Target: L-2-amino-thiazoline-4-carboxylic acid hydrolase, a bacterial enzyme, sequence MSEQGEKVKLRYCESGPLHLDFHRTTNGTIAYIREKYGVEFLREIIRRTAHDVYRAIHEDLKRGDPEHLVAHWQHFMEREEADFTISRDGEEITMVVRRCPAYAWVLKRGIVPDEAFCEQTIALNNAFAEGTPFEITTKVTGEGMCVQTIRRRRDDTK
Binder: a 65-residue minibinder, the first reference, sequence MSDESDDDFLEQVKKIKKTSDSPEEFDKKFMKLLKKAAKKSPSEDKKEKLKKKLQSAFKVFAFPF

Here is the predicted structure of the unmutated complex.
Amino acid sequence: MSEQGEKVKLRYCESGPLHLDFHRTTNGTIAYIREKYGVEFLREIIRRTAHDVYRAIHEDLKRGDPEHLVAHWQHFMEREEADFTISRDGEEITMVVRRCPAYAWVLKRGIVPDEAFCEQTIALNNAFAEGTPFEITTKVTGEGMCVQTIRRRRDDTK
Amino acid sequence: MSDESDDDFLEQVKKIKKTSDSPEEFDKKFMKLLKKAAKKSPSEDKKEKLKKKLQSAFKVFAFPF
């Protein structure tokens, strides 16, 4: 399976630590939308991003296959030089993010992360789970730290 | 020619991405584009179009974990 088809090649994204340069605009966009239209408007945009922009990942999840999402997590965290670990315990997949590169970047620049900054992850993972056999959750554990979990919903029947 | 199609907005975001030499330049140009699009979206129908434009733009510059 080719990974190249999932990624639009963009000049700016490929010129340095990936996505670090755009985190200012991501934070500013989140803040603007939340302030002008409210957080539910922001969540709807993120939900559509999950279902449309990342349709290939969402379709795999609907088929019960989480590996495309896990590969996506590994790829972006590696590109962004995050401090993270992905581990598996049975069917449960957990990503511990000890230093989110987006959050760290905005803090380093003296930018105050918007109160909804982490919605880009929380709402995205919630939306990925919609219509699938998975629960995909995000627990913010500190500034720039979170735990994201993919867990198959319990089916106690045979 | 559509002046406000989702494809037209996305192409503008891609161009800003390709031609900006710094995150500050991108921020200024994109936020100007976003605010312009938001001013043209006073109705619920136009708010719906803004949501579609922004979901597409996030693919170009903002999809962190």
């Amino acid at each position: 399976m080719s990974e190249q088809g999932e990624k639009v090649k963009l000049r700016y994204c490929e010129s340095g630590p990936l996505h670090l340069d755009f985190h200012r605009t991501t934070n500013g966009t989140i803040a603007y939308i939340r302030e002008k239209y409210g957080v539910e408007f922001l969540r709807e945009i993120i939900r559509r991003t999950a279902h449309d922009v990342y349709r290939a990942i969402h379709e795999d999840l609907k088929r019960g296959d989480p590996e495309h999402l896990v590969a996506h997590w590994q790829h972006f965290m590696e590109r962004e030089e995050a401090d993270f670990t992905i581990s598996r315990d049975g069917e449960e997949i957990t990503m511990v993010v000890r230093r989110c590169p987006a959050y760290a970047w905005v803090l380093k620049r003296g930018i105050v992360p918007d109160e909804a900054f982490c919605e880009q992850t929380i709402a995205l993972n919630n939306a990925f789970a919609e219509g699938t056999p998975f629960e995909i959750t995000t627990k913010v554990t500190g500034e720039g730290m979170c735990v994201q979990t993919i867990r198959r919903r319990r089916d106690d029947t045979k | 020619m559509s002046d406000e199609s989702d494809d037209d907005f996305l192409e503008q975001v891609k161009k800003i991405k390709k031609t900006s030499d710094s995150p500050e330049e991108f921020d200024k140009k994109f936020m100007k584009l976003l605010k312009k699009a938001a001013k043209k979206s006073p109705s619920e129908d136009k708010k719906e179009k803004l949501k579609k434009k922004l979901q597409s733009a996030f693919k170009v510059f903002a999809f962190p974990f």

Nobody has measured binding for any of these designs; every structure and every effect described here is computed by a structure prediction model.

## Design 1: p.Lys17Ile + p.Phe63Tyr

Two edits arrive together. In the reference, Lys17 on the binder's first helix packs against the target's Leu10 and Phe22. Phe63, in the C-terminal loop, lies against the target's Tyr54 and His72.

Predicted binding is much weaker, so the reference stays. The model finds no placement of this binder that it trusts, which leaves no new contacts to read. One edit removes a charge and the other adds a hydroxyl to an aromatic ring; either could contribute, and this design cannot separate them.

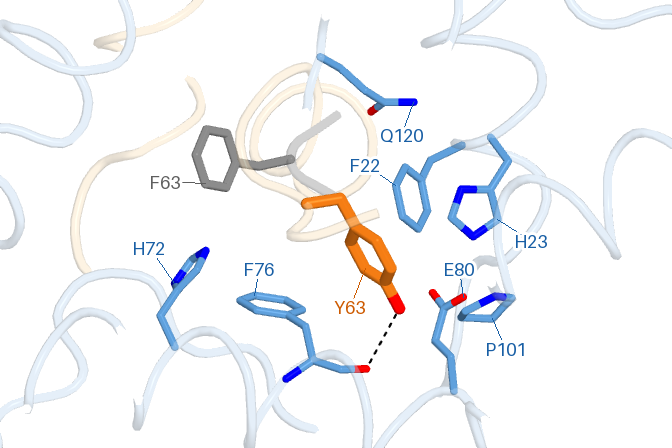
p.Phe63Tyr in close-up, old side chain gray, new one orange, and target residues including Phe22, His72 and Phe76 blue. Dashes in these pictures mark polar contacts in a single prediction; the discussion ignores those that don't recur across predictions.

## Design 2: p.Leu54His

Leu54 sits on the binder's third helix, where it packs between two greasy target residues, Ile33 and Ile45. The edit puts a polar ring there.

This is a far poorer predicted binder, and the reference is kept. No reliable arrangement of the two proteins emerges. A likely reason is polarity: histidine is a weak substitute for leucine beside two isoleucines.

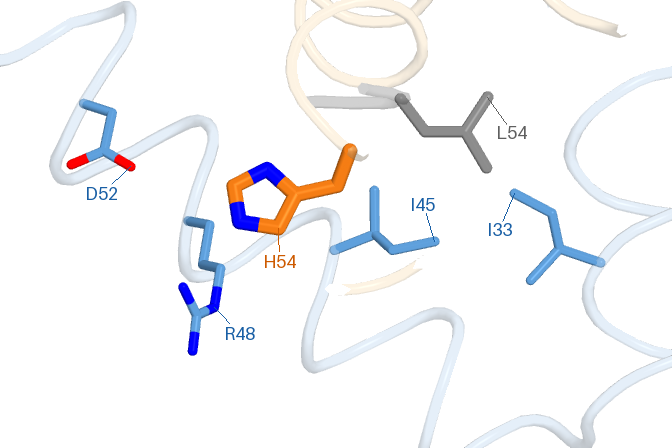
p.Leu54His in close-up, with the target's Ile33, Ile45, Arg48 and Asp52.

## Design 3: p.Asp21Lys + p.Gln55Lys

Both edits introduce lysine. Asp21, in the loop between the first two helices, makes only light contact with the target's Arg11 and Tyr12. Gln55, on helix 3, packs on the target's Arg48 and hydrogen-bonds to its Asp52.

The pair is predicted to boost binding, and this design becomes the reference. Lys21 has no lasting contact with the target. Lys55 still packs on Arg48, adds Thr49 and Val53, and forms a salt bridge with Asp52. The contacts therefore point to position 55, where a positive charge now meets a negative one, but the edits are not tested apart.

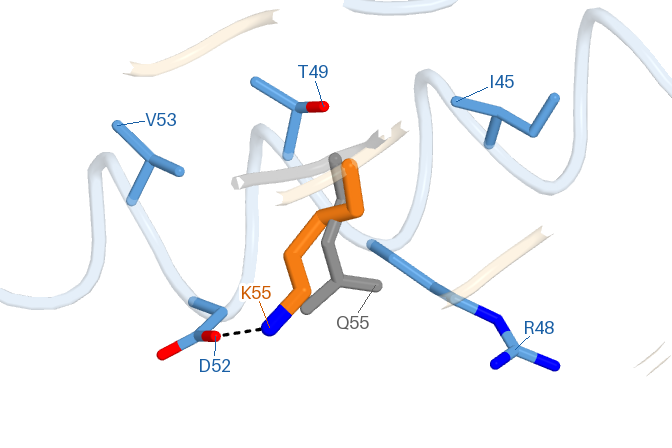
p.Gln55Lys in close-up, with the target's Arg48, Thr49, Asp52 and Val53.

## Design 4: p.Phe26His + p.Lys35Val

Both positions lie on helix 2. In the reference, Phe26 packs on the target's Phe22 and Thr25, while Lys35 rests its chain against the target's Tyr32.

The result is a large predicted loss, and the reference does not change. The model cannot settle the binder on the target. Histidine is more polar than phenylalanine, and valine is shorter than lysine and uncharged. Either change might hurt, and nothing here says which matters more.

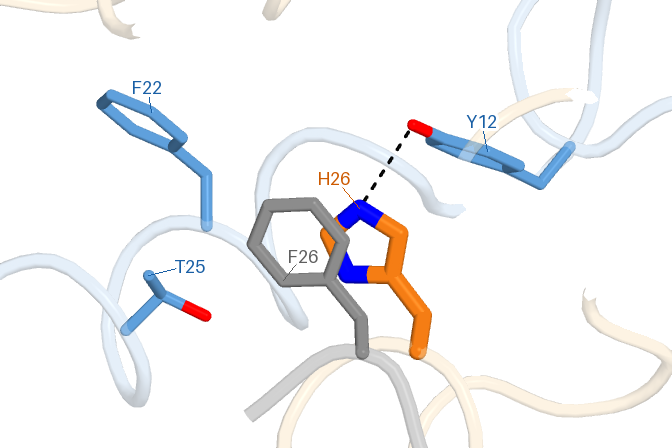
p.Phe26His in close-up, with the target's Tyr12, Phe22 and Thr25.

## Design 5: p.Met31Phe

Met31, midway along helix 2, touches the target's Gly28, Thr29 and Tyr32. Phenylalanine keeps the position hydrophobic but swaps a slim, flexible chain for a flat ring.

Predicted binding drops sharply, and the reference holds. The complex is no longer placed with any certainty. Since greasiness is retained, shape is the likelier problem: a broad, stiff ring may not suit a space that methionine fills.

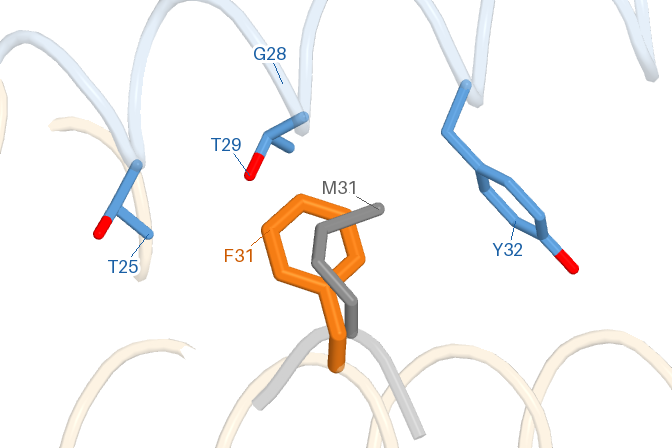
p.Met31Phe in close-up, with the target's Thr25, Gly28, Thr29 and Tyr32.

## Design 6: p.Leu50Trp

Leu50, on helix 3, packs on two aromatic target residues, Tyr37 and Phe41. Tryptophan is also hydrophobic, but much larger.

The edit is predicted to diminish binding severely, so the reference remains. Trp50 keeps Tyr37 but loses Phe41, and the whole binder shifts. Pro23 now meets the target's His19, Ala37 meets Tyr32, and Met31 trades Thr29 for Thr25. Phe26 loses Thr25, and Asp27 loses Arg24. The bulk of tryptophan probably forces this rearrangement.

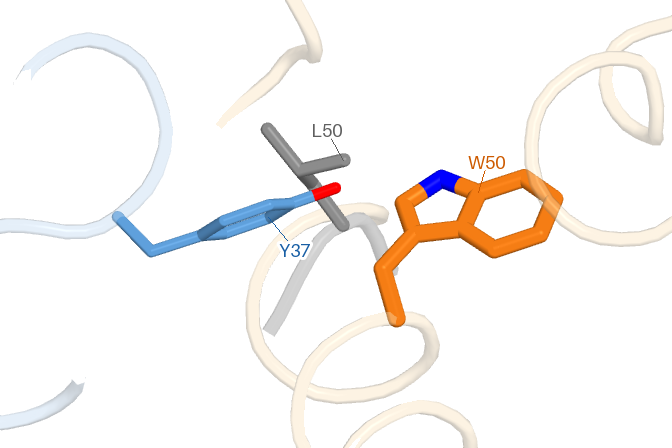
p.Leu50Trp in close-up beside the target's Tyr37, with the old binder laid onto the new pose.

## Design 7: p.Met31Leu

Position 31 comes up again, with Met31 still against the target's Gly28, Thr29 and Tyr32. Leucine is closer to methionine in size than phenylalanine is, but it is branched and shorter.

Here too the predicted loss is large, and the reference stays in place. The model again offers no dependable pose. Leucine is hydrophobic as well, so greasiness alone does not seem to be enough; methionine's long, unbranched chain may be what fits.

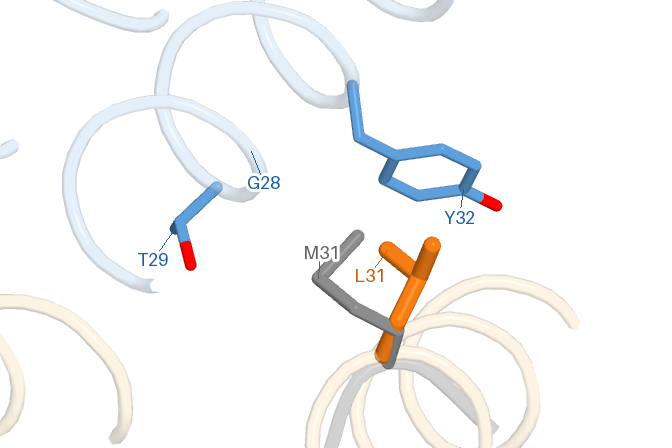
p.Met31Leu in close-up, with the target's Gly28, Thr29 and Tyr32.

## Design 8: p.Pro64Gln

Pro64 is the second-to-last residue of the binder, in the C-terminal loop. It brushes the target's Arg11, Tyr12 and Phe22. The edit replaces a compact, rigid residue with a longer polar one.

Predicted binding is weaker, and the reference is retained. Gln64 lies lightly against Glu14 and His19 instead. Contacts this slight, before and after, do not really explain the loss.

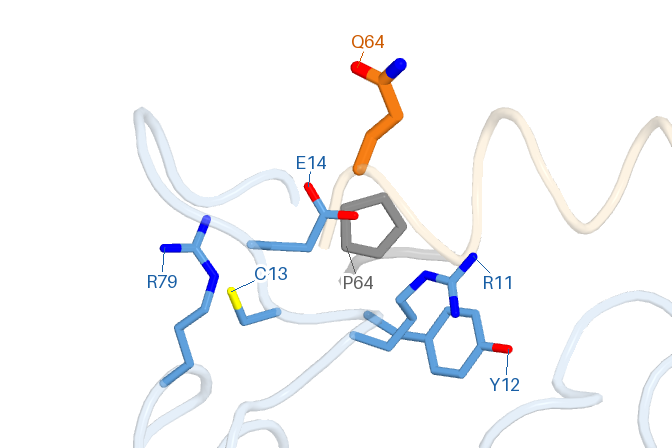
p.Pro64Gln in close-up, with target residues including Arg11, Tyr12 and Glu14.

## Design 9: p.Leu34Val

Leu34, on helix 2, packs on the target's Thr29 and Tyr32. Valine is hydrophobic too, but one carbon shorter.

This design is a much poorer predicted binder, leaving the reference as it was. Its position on the target cannot be predicted with confidence. Valine's shorter reach may leave Thr29 and Tyr32 less well covered.

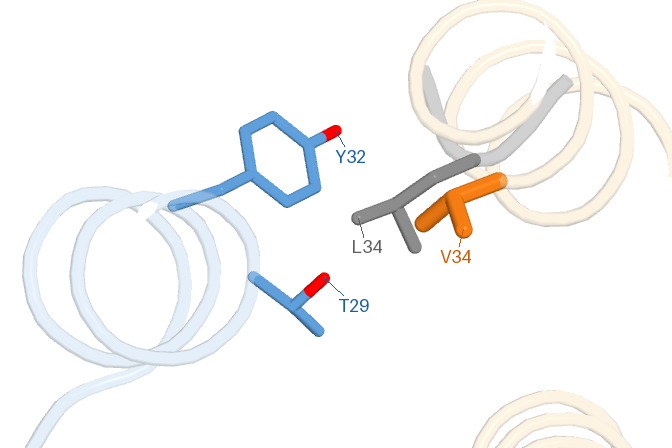
p.Leu34Val in close-up, with the target's Thr29 and Tyr32.

## Design 10: p.Glu24Tyr

Glu24, near the start of helix 2, forms salt bridges with two target arginines, Arg24 and Arg109, and packs on the first. Tyrosine brings an aromatic ring but no negative charge.

A large predicted loss follows, and the reference is not replaced. No trustworthy pose comes out of the model. The simplest inference is that two arginines are left without their acidic partner.

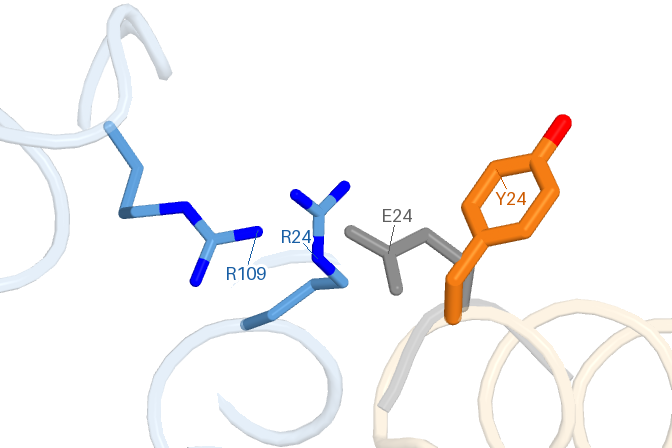
p.Glu24Tyr in close-up, with the target's Arg24 and Arg109 and the variant laid onto the earlier design's pose.

## Design 11: p.Leu54Val

Back at position 54, the reference still has leucine against the target's Ile33 and Ile45. This edit keeps the side chain hydrophobic and trims it.

Binding is predicted to be far stronger, and this design is the new reference. Val54 packs on Ile45 alone, so the contact list actually shortens and does not account for the gain. Perhaps the smaller side chain simply fits better while staying greasy, unlike histidine here.

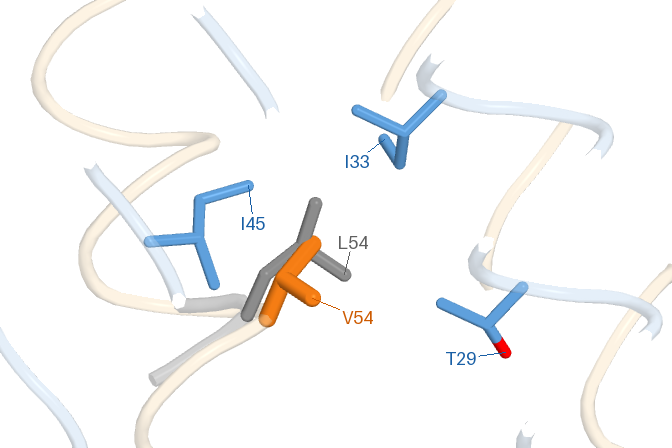
p.Leu54Val in close-up, with the target's Thr29, Ile33 and Ile45.

## Design 12: p.Phe30Tyr + p.Phe61Met

Phe30 on helix 2 and Phe61 at the end of helix 3 both pack on the target's Thr25. One edit adds a hydroxyl; the other replaces a ring with a flexible chain.

Together they make a poorer predicted binder, and the reference carries on. Tyr30 keeps Thr25, and Met61 touches both Phe22 and Thr25. Elsewhere, Pro23 moves from the target's Asp21 to its Trp105. With the edited positions still in contact, the cause of the loss is unclear.

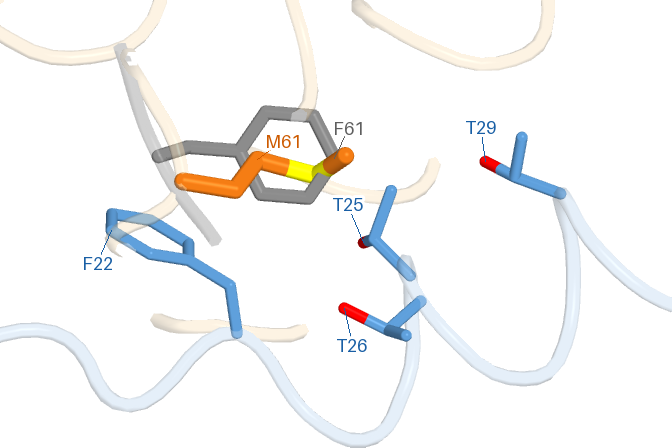
p.Phe61Met in close-up, with the target's Phe22, Thr25, Thr26 and Thr29.

## Design 13: p.Phe63Tyr

This edit now stands alone. In the current reference, Phe63 packs on the target's Arg11, Tyr12, Phe22 and Phe76.

Predicted binding weakens, though the binder still finds a pose, and the reference is unchanged. Tyr63 leaves all four residues, packs on Leu18 and Arg79, and hydrogen-bonds to Arg79. Phe65 also loses Phe76. The new polar contact seems not to repay the lost aromatic packing.

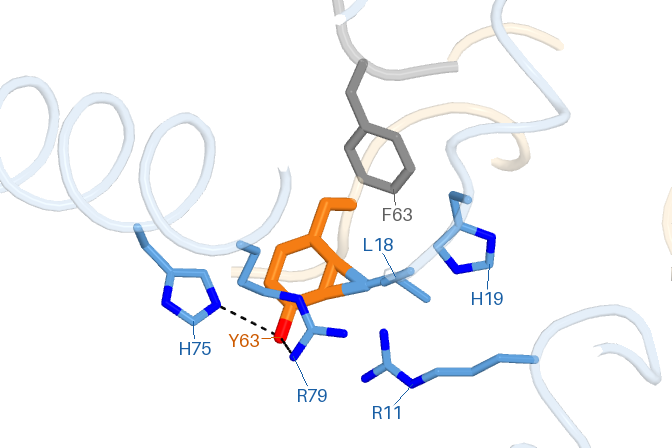
p.Phe63Tyr in close-up, with target residues including Arg11, Leu18 and Arg79 and the old binder laid onto the new pose.

## Design 14: p.Lys52Asp

Lys52, on helix 3, lies only lightly against the target's Arg48, and both are positively charged. The edit reverses the binder's charge.

The outcome is a predicted gain, and this design takes over as the reference. Asp52 forms a salt bridge with Arg48, which is the likely reason: opposite charges replace like ones. Glu48 adds a hydrogen bond from its backbone to Arg48, Glu24 packs on Arg24, and Pro64 packs on Phe76. Ala38 gives up its backbone hydrogen bond to Tyr37.

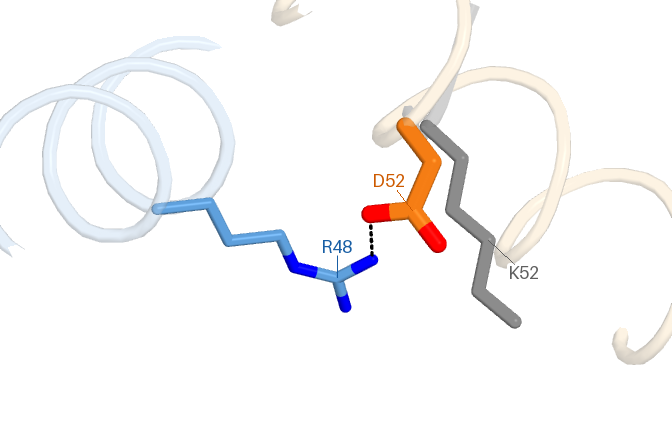
p.Lys52Asp in close-up, with the target's Arg48.

## Design 15: p.Pro23Glu

Pro23, at the start of helix 2, packs on the target's Asp21. Glutamate is longer and negatively charged.

Predicted binding is about level with the reference, which is kept. Glu23 reaches Phe22 and Trp105 instead of Asp21, and Phe63 gains Phe76. Against that, Glu24 no longer packs on Arg24, and Phe65 loses a backbone hydrogen bond to Tyr54. These gains and losses may roughly cancel.

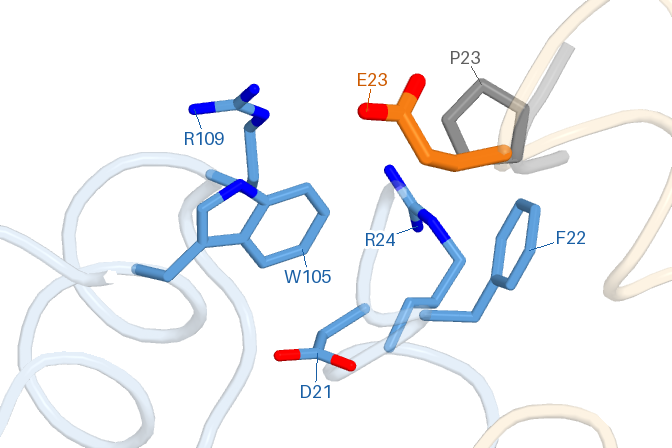
p.Pro23Glu in close-up, with the target's Asp21, Phe22, Arg24, Trp105 and Arg109.

## Design 16: p.Phe30Tyr

Phe30 packs on the target's Thr25, and the edit adds only a hydroxyl to its ring.

The model sees essentially no change in binding, and the reference stands. Tyr30 packs on Thr25 just as phenylalanine does, which fits the flat result.

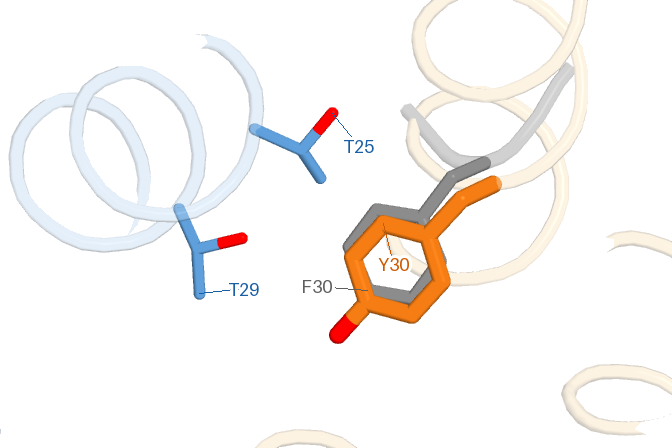
p.Phe30Tyr in close-up, with the target's Thr25 and Thr29.

## Design 17: p.Phe61Met

In the reference, Phe61 packs on the target's Phe22, Thr25 and Thr26. Methionine is hydrophobic as well, but has no ring.

This design is predicted to bind about as well as the reference, which is not replaced. Met61 keeps Phe22 and Thr25 but drops Thr26; nearby, Ala62 gains Tyr12 and Phe63 gains Thr26. Hydrophobic contact largely survives, a plausible reason for so little change.

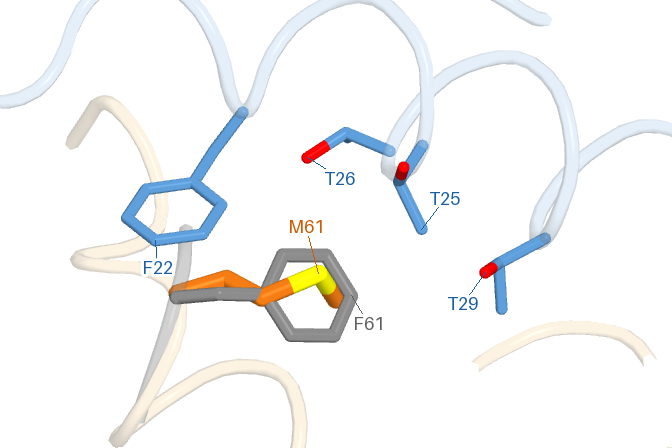
p.Phe61Met in close-up, with the target's Phe22, Thr25, Thr26 and Thr29.

## What this target wants from a binder

The best predicted binder is Design 14, which carries p.Asp21Lys + p.Gln55Lys + p.Lys52Asp + p.Leu54Val. Its predicted gain over the starting design is large, and the model places it with confidence.

Final binder: MSDESDDDFLEQVKKIKKTSKSPEEFDKKFMKLLKKAAKKSPSEDKKEKLKDKVKSAFKVFAFPF

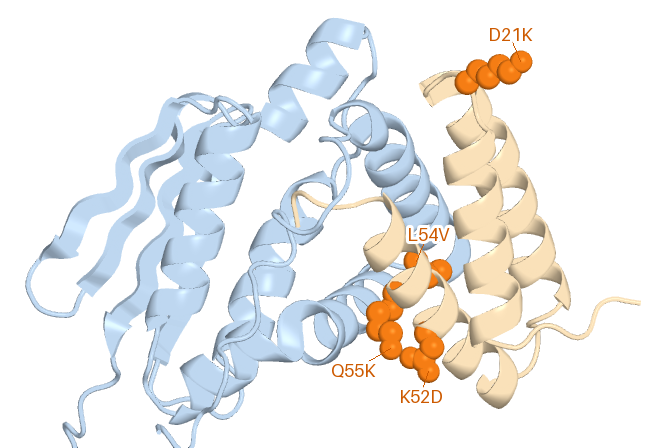
The whole final complex, target pale blue and binder pale orange, with the side chains that differ from the start as orange spheres.

The predictions favor a binder whose second and third helices carry most of the interface. On helix 2, they favor methionine at position 31 and leucine at 34, against the target's Thr29 and Tyr32. Even hydrophobic replacements cost heavily there, so fit seems to matter as well as greasiness. Leu50 on helix 3, facing Tyr37 and Phe41, is best not enlarged to tryptophan. Position 54, near Ile45, favors a compact hydrophobic side chain: valine over leucine, with histidine a poor choice.

Charge should be matched to the target. Glutamate at 24 suits Arg24, and aspartate at 52 suits Arg48. Lysine at 55 pairs with Asp52, although its benefit was seen only together with the edit at 21.

In the C-terminal loop, phenylalanine is favored over tyrosine at 63, and proline over glutamine at 64, though the contacts explain the second preference poorly. Positions 23, 30 and 61 tolerate the single edits tried, but changing 30 and 61 together in an earlier reference carried a predicted cost. Losses at 17, 26 and 35 came only in paired edits, so keeping lysine, phenylalanine and lysine there is a cautious choice, not an established need.